# A nanobody interface with a PqqD family protein

The starting design was a nanobody whose CDR2 lay along a strand of its target, an HPr-rel-A system PqqD family protein from unclassified Elusimicrobiota, and reached toward the neighbouring helices. All structures and binding effects described here were computed, and none was measured. Residues are numbered sequentially along each chain, not by an antibody scheme.

Target sequence: MADIKHWNLSETGMAFDPQTGESFHLNPAAKAIIERLRRGLPDEQIAAEIAKQFRIDPDRALADVLVFKVEIDIIRSAA

Starting nanobody: DVQLQASGGGSVQAGGSLRLSCVASQNTLSWHFTGWYRQVPGSQRERVALIRRFMFIYAGSVEGRFTISRDNAKNSIYLQMNNLKPEDSAVYYCRAGNNPLYWGQGTQVTVSS

Computed backbone of the complex, before any changes:
């Protein structure tokens, strides 16, 4: 999994990777996921909190967390 | 197969604006790496702006000046380019896909000082 702890993250969902210089405009779900990933929460706990916040099925929330992590890895490795 | 048609390039003075459009022939714009790249002759294509499932991604050199968007009803993506600079001059390509990769024809953007 890509290390995102060095990213600058704003409260409005803007993220900046100082290593690549790229900016990321996160949707509300992505913002909530990345905040919890940076706190070191396990994926299933993140999914439970996201499911409650966005009123979605917990299994769908877990899938979103896992897909988000895969997307970050792809973006950083393909840069 | 998917065909991409890019348009909207042209010549503009520094500080000006242009809007690029890319129309897909099918309602199947990919989830991965859909966006805009640019290339100056003799250089590699560089990533300018991407639309992803959870985020929009911009090169630092265009942050705050360029905006990528998508209109699913028109099978189209756009790049609004404001406050253009001479270093933005390049051939701009739209891209879609990660299954097979699809590129549009380039559209030339020329920004004079």
């Amino acid at each position: 999994m890509a290390d995102i702890k060095h990213w600058n993250l704003s409260e409005t969902g803007m993220a900046f990777d100082p290593q690549t210089g790229e900016s990321f405009h996160l949707n509300p779900a992505a913002k909530a996921i990345i905040e919890r990933l940076r706190r070191g929460l396990p994926d299933e706990q993140i999914a439970a909190e996201i499911a409650k916040q966005f009123r979605i099925d917990p299994d769908r929330a877990l899938a979103d967390v896992l897909v988000f992590k895969v997307e970050i890895d792809i973006i950083r490795s393909a840069a | 197969d998917v065909q991409l048609q890019a348009s909207g390039g042209g010549s503009v003075q520094a500080g000006g604006s242009l809007r690029l459009s890319c129309v897909a022939s099918q309602n199947t714009l990919s989830w991965h790496f859909t966006g805009w790249y640019r290339q100056v002759p003799g250089s590699q294509r560089e990533r300018v702006a991407l639309i992803r499932r959870f985020m929009f991604i911009y090169a630092g050199s265009v942050e705050g000046r360029f905006t990528i968007s998508r209109d699913n009803a028109k099978n189209s993506i756009y790049l609004q380019m404001n406050n253009l600079k001479p270093e933005d001059s390049a051939v701009y390509y739209c891209r879609a896909g990660n299954n097979p990769l699809y590129w549009g024809q380039g559209t030339q953007v020329t920004v004079s000082s």

The binder's Phe54, Phe56, Tyr58 and Gly60 paired backbone to backbone with the target's Asn27, His25, Ser23 and Gly21, respectively. Binder residues Phe33, Phe54, Met55 and Ile57 covered largely hydrophobic surface, while Arg47, Arg52 and Arg53 formed salt bridges with the target's Glu22, Glu71 and Asp64. Each step applied swaps to the binder and was compared with the baseline, the best design up to that point.

## CDR2 and the neighbouring CDR1

Step 1, F54T+M55E+F56D, replaced Phe54, which lay against the target's Ala30, Asp64, Val67 and Phe68; Met55, against its Leu26, Phe68 and Ile72; and Phe56, paired with its His25. Predicted binding was much weaker. The pose changed, Thr54 only grazed the target's Ala78, and neither acid found a lasting partner, probably because polar side chains suited this greasy surface poorly.

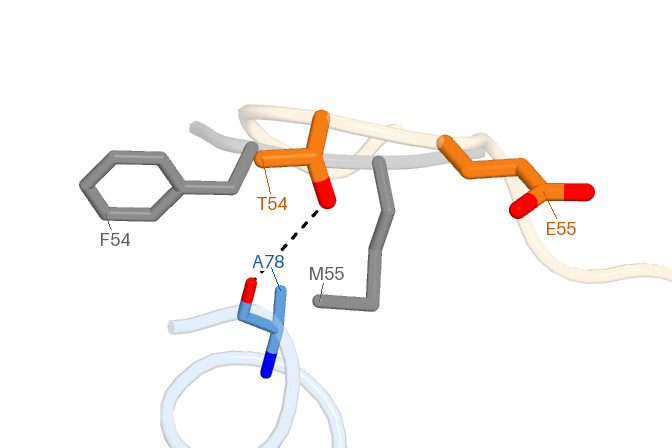
F54T and M55E near the target's Ala78, with the old binder laid onto the new pose (old side chains gray, new orange, target residues blue). These views use one predicted model apiece and draw its polar contacts as dashes; some don't hold up in repeat predictions, and the text doesn't count them.

In step 2, F54Y+I57T+Y58R altered the same Phe54, together with Ile57, which touched the target's Glu22, Phe24 and Ile75, and Tyr58, which rested on its His25. The variant's predicted binding was far weaker. No reliable pose emerged, leaving the cause unresolved.

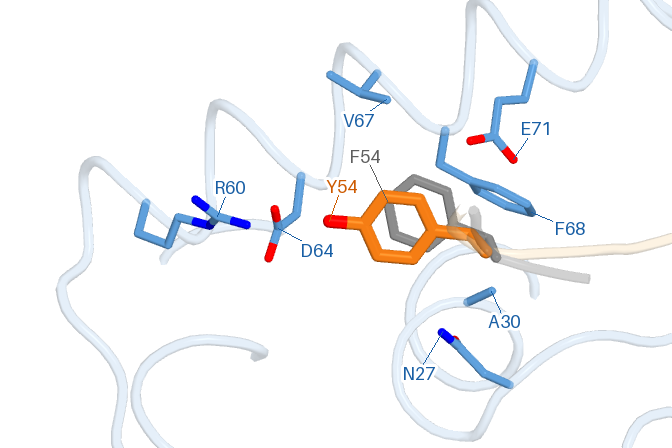
F54Y among the target's Ala30, Asp64, Val67 and Phe68.

Step 3 tried H32N at a CDR1 position without lasting target contact. Predicted binding became stronger, and Asn32 joined the baseline. It merely brushed the target's Ile74, but the binder's Met55 now reached the target's Ile75, so the benefit may have been indirect.

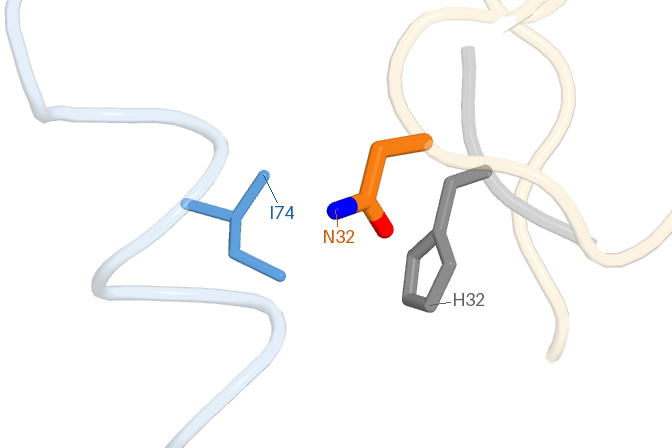
H32N beside the target's Ile74.

F33D+F56W+Y58E, in step 4, changed Phe33, which covered the target's Ile74, and the aromatics paired with its His25 and Ser23. The result was much weaker predicted binding. Trp56 and Glu58 kept the pairing and both touched His25, but Asp33 scarcely reached Ile74, and the binder's Glu63 lost its hold on the strand. Exchanging a hydrophobic cover for a charge plausibly contributed.

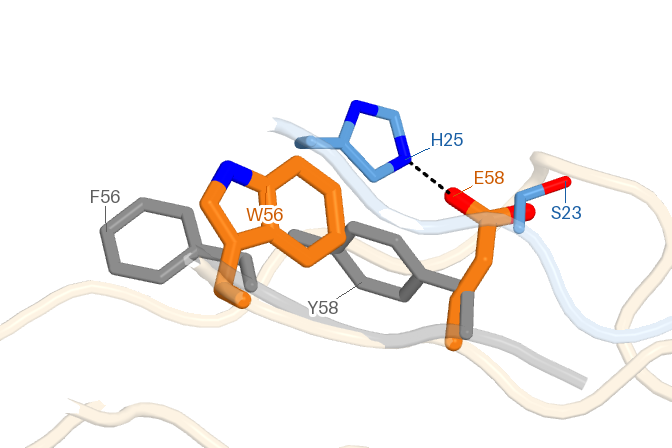
Y58E and F56W along the target's Ser23 and His25.

## The helical face and the adjoining strand

Step 5 isolated F54L, removing the ring that lay against the target's Ala30, Asp64, Val67 and Phe68. Binding was predicted to be weaker. Leu54 kept the backbone bond to the target's Asn27 but lost Ala30 and Val67, suggesting that it filled the site less fully in this setting.

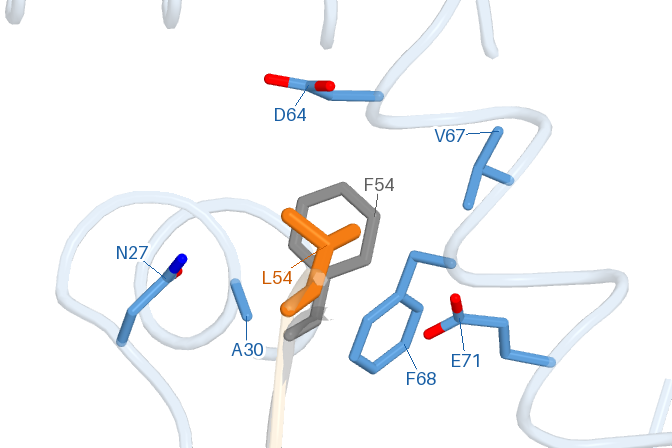
F54L against the target's Ala30, Asp64, Val67 and Phe68.

Step 6, F54L+M55L+F56I, also replaced the strand-paired Phe56 and Met55, which in this baseline touched the target's Phe24, Leu26, Phe68, Ile72 and Ile75. Predicted binding weakened sharply. Ile56 preserved the pairing, but Leu55 missed Phe24 and Ile72, and Leu54 missed the target's Ala30. Looser packing was a likely cause.

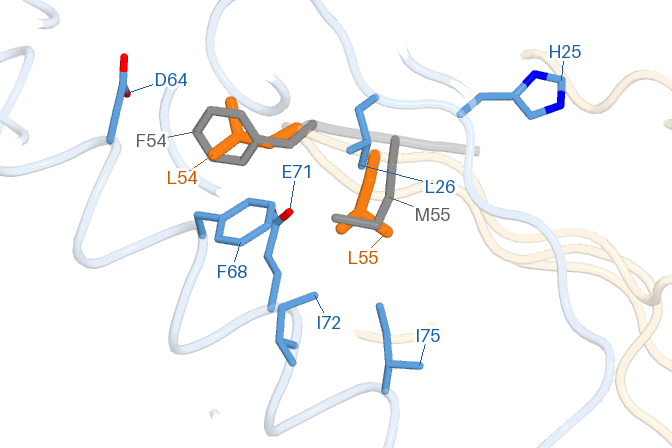
F54L and M55L near the target's Leu26, Phe68, Ile72 and Ile75.

For step 7, R52K+M55I+F56M changed Met55 and Phe56 again, along with Arg52, which touched the target's Ile75 and formed a salt bridge with its Glu71. Much weaker binding was predicted. Ile55 retained the hydrophobic neighbours, but Lys52 made no salt bridge, and binder residues 58 and 60 lost their backbone pairing. The strand may have been pulled out of alignment.

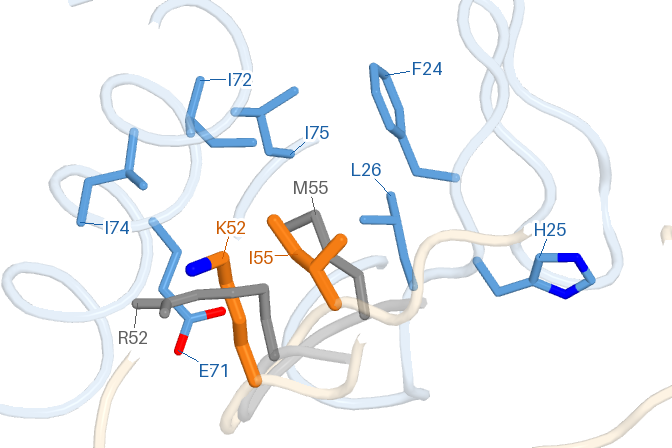
M55I and R52K near the target's Phe24, Leu26, Glu71 and Ile75.

Step 8 tested M55L alone, at the side chain lodged between the target's strand and helix. This was enough to make predicted binding far weaker. Leu55 again missed the target's Phe24 and Ile72, and the binder's Arg53 lay near the like-charged Arg60 of the target. Methionine's flexible, unbranched chain probably fitted better.

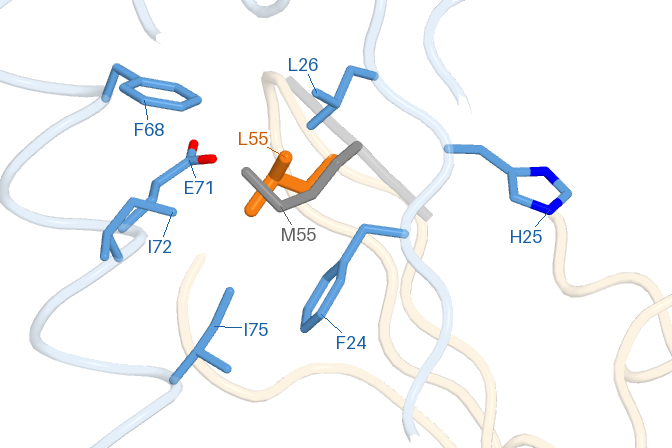
M55L among the target's Phe24, Leu26, Phe68 and Ile72.

Step 9 combined R53A+F54L+F56I. Besides the aromatics on the target's Phe68 and His25, it removed Arg53, which bridged to the target's Asp64 and made backbone hydrogen bonds with its Asn27 and Glu71. Predicted binding came out weaker. Ala53 hardly touched the target and Leu54 packed only against Phe68, so the loop apparently lost grip.

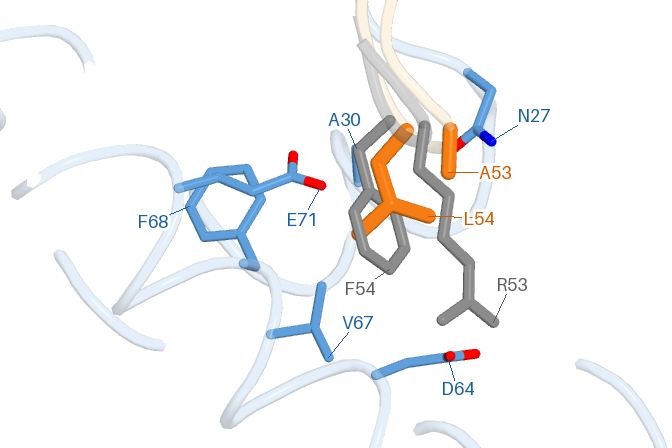
F54L and R53A near the target's Asn27, Asp64 and Phe68.

In step 10, R53L alone replaced that bridging arginine. Here too, predicted binding was weaker. Leu53 kept the backbone bond with the target's Glu71 but lost those with Asn27 and Asp64, polar contacts that seemed useful in this baseline.

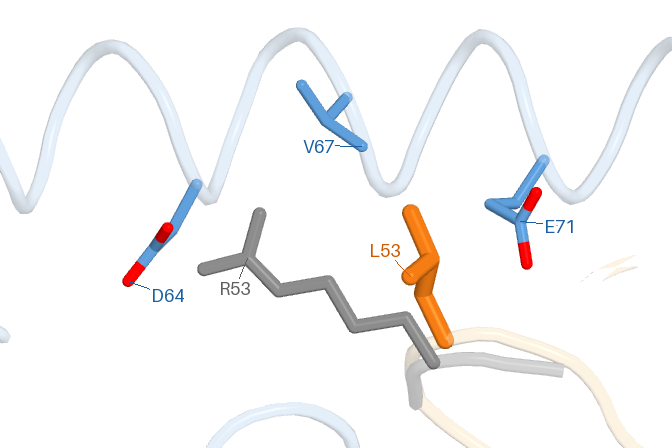
R53L near the target's Asp64, Val67 and Glu71.

## Along the paired strand

Step 11, F54L+Y58H+A59V, changed Phe54 on the helices, Tyr58 on the target's His25, and Ala59, which skimmed its Gly21 and Glu22. Predicted binding was far weaker. The model gave no dependable pose. Since F54L alone had cost less, the swaps at 58 and 59 probably added to the loss.

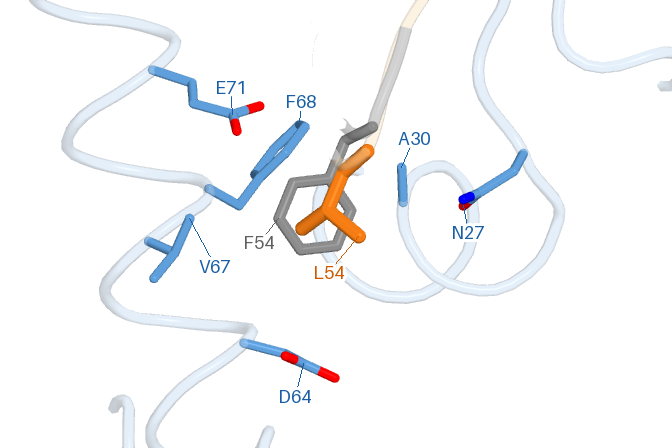
F54L near the target's Ala30, Val67 and Phe68.

R53Y+F56S+Y58S followed in step 12, replacing the partner of the target's Asp64 and the aromatics paired with its His25 and Ser23. The prediction was for much weaker binding. Both serines kept their backbone bonds, but the salt bridge and the packing of residue 58 on His25 disappeared, as did bonds from the binder's Gly60 and Glu63. The tyrosine ring may have helped seat this end of the strand.

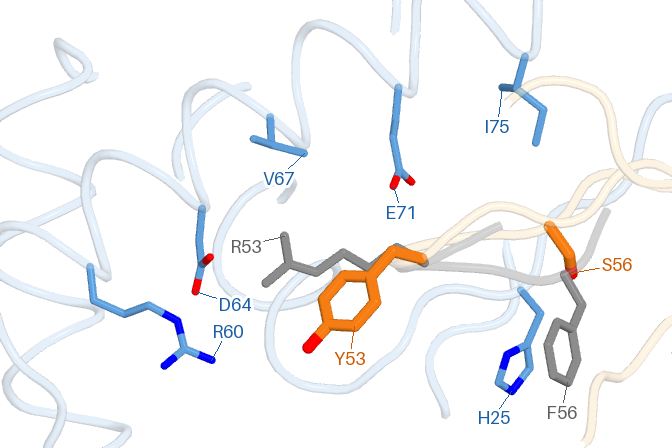
R53Y and F56S near the target's His25, Asp64 and Glu71.

Step 13 introduced R52S+F56S+I57V, shortening the side chain that bridged to the target's Glu71, the one opposite its His25, and the one touching its Glu22, Phe24 and Ile75. Predicted binding was stronger, and all three swaps were carried forward. Ser52 hydrogen-bonded to Glu71, while Ser56 and Val57 preserved their predecessors' contacts. The binder's Phe33 gained Glu71 and Ile75, and its Tyr37 reached the target's Ala79. Smaller side chains may have let the helix settle closer, although no swap was isolated.

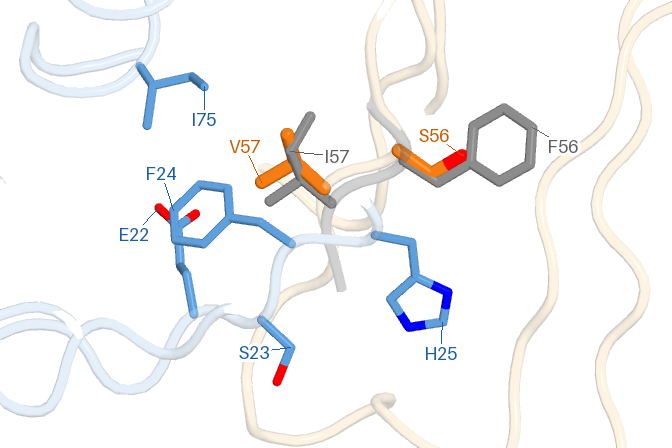
I57V and F56S along the target's Glu22, Phe24, His25 and Ile75.

In step 14, M55D+V57T+A59L altered Met55, now against the target's Leu26, Phe68 and Ile75; Val57, against its Glu22, Phe24 and Ile75; and the lightly engaged Ala59. Predicted binding became much weaker. No trustworthy pose was found, though burying a charge at 55 would be expected to be costly.

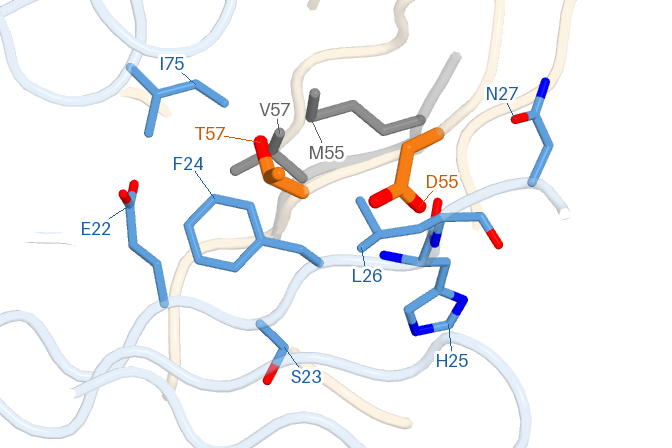
M55D and V57T near the target's Phe24, Leu26 and Ile75, with the variant laid onto the earlier design's pose.

## Around the target's Asp64 and Glu71

Step 15, F33Y+F54E+S56Q, changed Phe33 on the target's Glu71, Ile74 and Ile75, Phe54 beside its Val67 and Phe68, and Ser56 opposite its His25. Weaker predicted binding followed. Tyr33 and Gln56 kept the old contacts, but Glu54 lost Val67 and sat near Glu71, and the binder's Arg53 lost its salt bridge. Repulsion between the acids was a plausible cause.

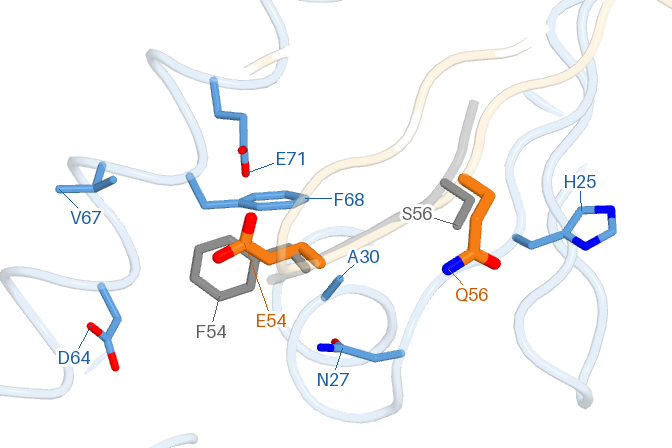
F54E and S56Q near the target's His25, Phe68 and Glu71.

Step 16 made R53E+F54L+S56I, replacing the arginine bridged to the target's Asp64, the ring over its Ala30, Val67 and Phe68, and the serine paired with its His25. Binding was predicted to be stronger, and this became the baseline. Glu53 lost the bridge but kept a backbone bond with the target's Asn27. Unlike in step 5, Leu54 held Ala30 and Val67 as well as Phe68. The binder's Asn32 gained the target's Glu71, and its Glu63 bonded to the target's Ser23. These contacts did not fully explain the gain, but leucine's fit seemed to depend on its neighbours.

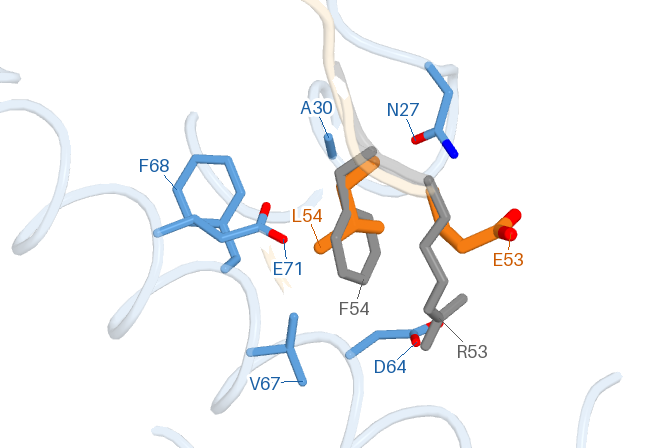
F54L and R53E near the target's Asn27, Ala30, Asp64 and Val67.

Step 17 applied S52N to the serine hydrogen-bonded to the target's Glu71. Predicted binding proved far weaker. Asn52 made only faint contact, and the binder's Asn32, Phe33 and Leu54 lost the target's Glu71, Ile74 and Val67, respectively. The amide probably could not reproduce the hydroxyl's geometry and disturbed nearby packing.

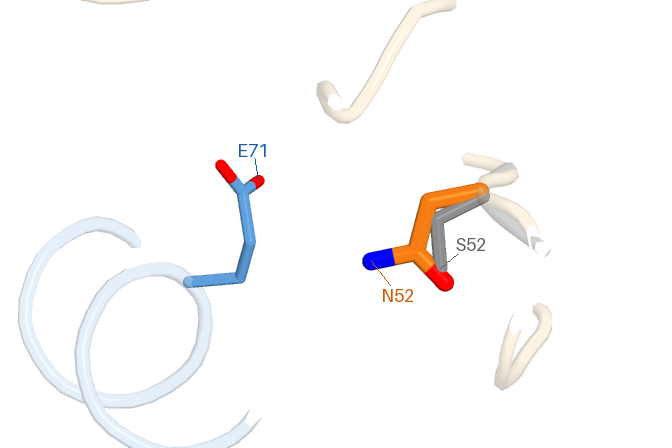
S52N beside the target's Glu71.

F33R+L54H+N98M, in step 18, replaced Phe33 on the target's Glu71, Ile74 and Ile75, Leu54 on its Ala30, Val67 and Phe68, and the CDR3 residue touching its Ile74. Predicted binding was again much weaker. Arg33 and Met98 touched only Ile74. His54 bonded to Glu71 but lost Ala30, and the binder's Glu53 lay near the target's Asp64. The new bonds apparently did not offset lost hydrophobic cover and charge repulsion.

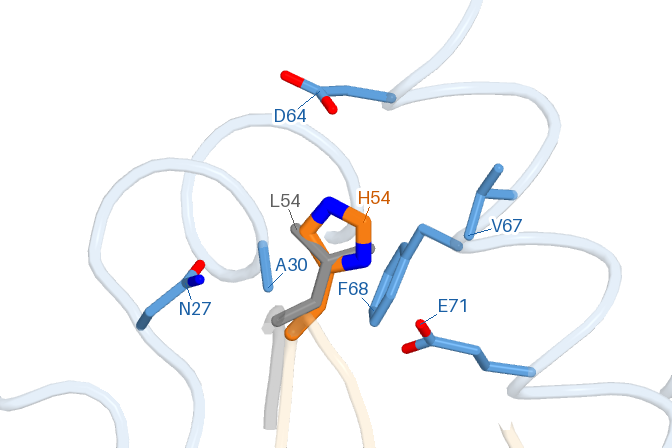
L54H among the target's Asn27, Val67, Phe68 and Glu71.

Step 19, S52L+E53N+I56V, changed the residues bonded to the target's Glu71, Asn27 and His25. Predicted binding was essentially unchanged, and the baseline stayed. Leu52 packed against the target's Glu71 and Ile75 while the binder's Phe33 lost both, Asn53 made a backbone bond with Glu71, and Val56 kept the pairing. Gains and losses seemed to cancel.

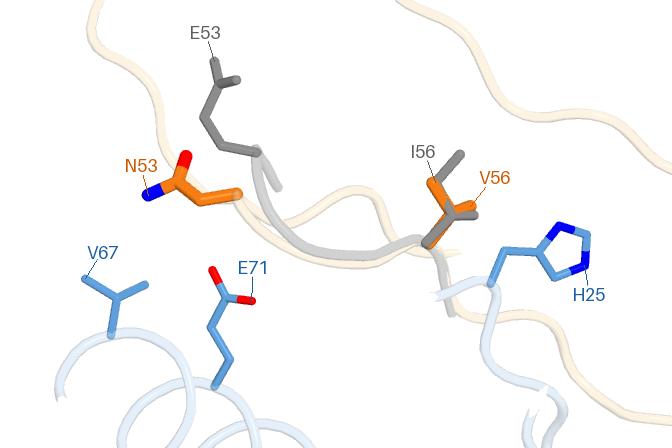
I56V and E53N near the target's His25, Val67 and Glu71.

## What the target wants from a binder

The best design came from step 16. It carried H32N+R52S+R53E+F54L+F56I+I57V, had a confidently modelled interface, and showed far stronger predicted binding than the start.

Final nanobody: DVQLQASGGGSVQAGGSLRLSCVASQNTLSWNFTGWYRQVPGSQRERVALISELMIVYAGSVEGRFTISRDNAKNSIYLQMNNLKPEDSAVYYCRAGNNPLYWGQGTQVTVSS

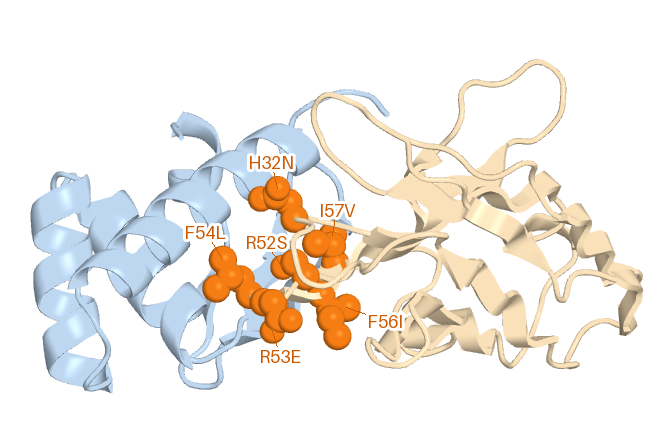
The final complex, with the target pale blue, the binder pale orange and the side chains that differ from the start as orange spheres.

The predictions favored backbone pairing of binder positions 54, 56, 58 and 60 with the target's strand edge, from Asn27 to Gly21, supported by hydrophobic packing. This meant phenylalanine or, with suitable neighbours, leucine at 54 over the target's Ala30, Val67 and Phe68; methionine at 55 against its Leu26 and Phe68; and valine or isoleucine at 57 against its Phe24 and Ile75. They also favored keeping Phe33 on the target's Ile74 and Ile75, and Tyr58 on its His25, although swaps at 33, 57 and 58 were only tested in combination.

Position 56 worked mainly through its backbone and accepted varied side chains. Asparagine was preferred to histidine at 32. Serine at 52 suited the target's Glu71, with leucine tolerated in one combination, and neither Arg52 nor Arg53 was indispensable. The predictions argued against asparagine at 52, leucine at 55, charges at the packing positions 33, 54 and 55, and changes that loosened the paired strand.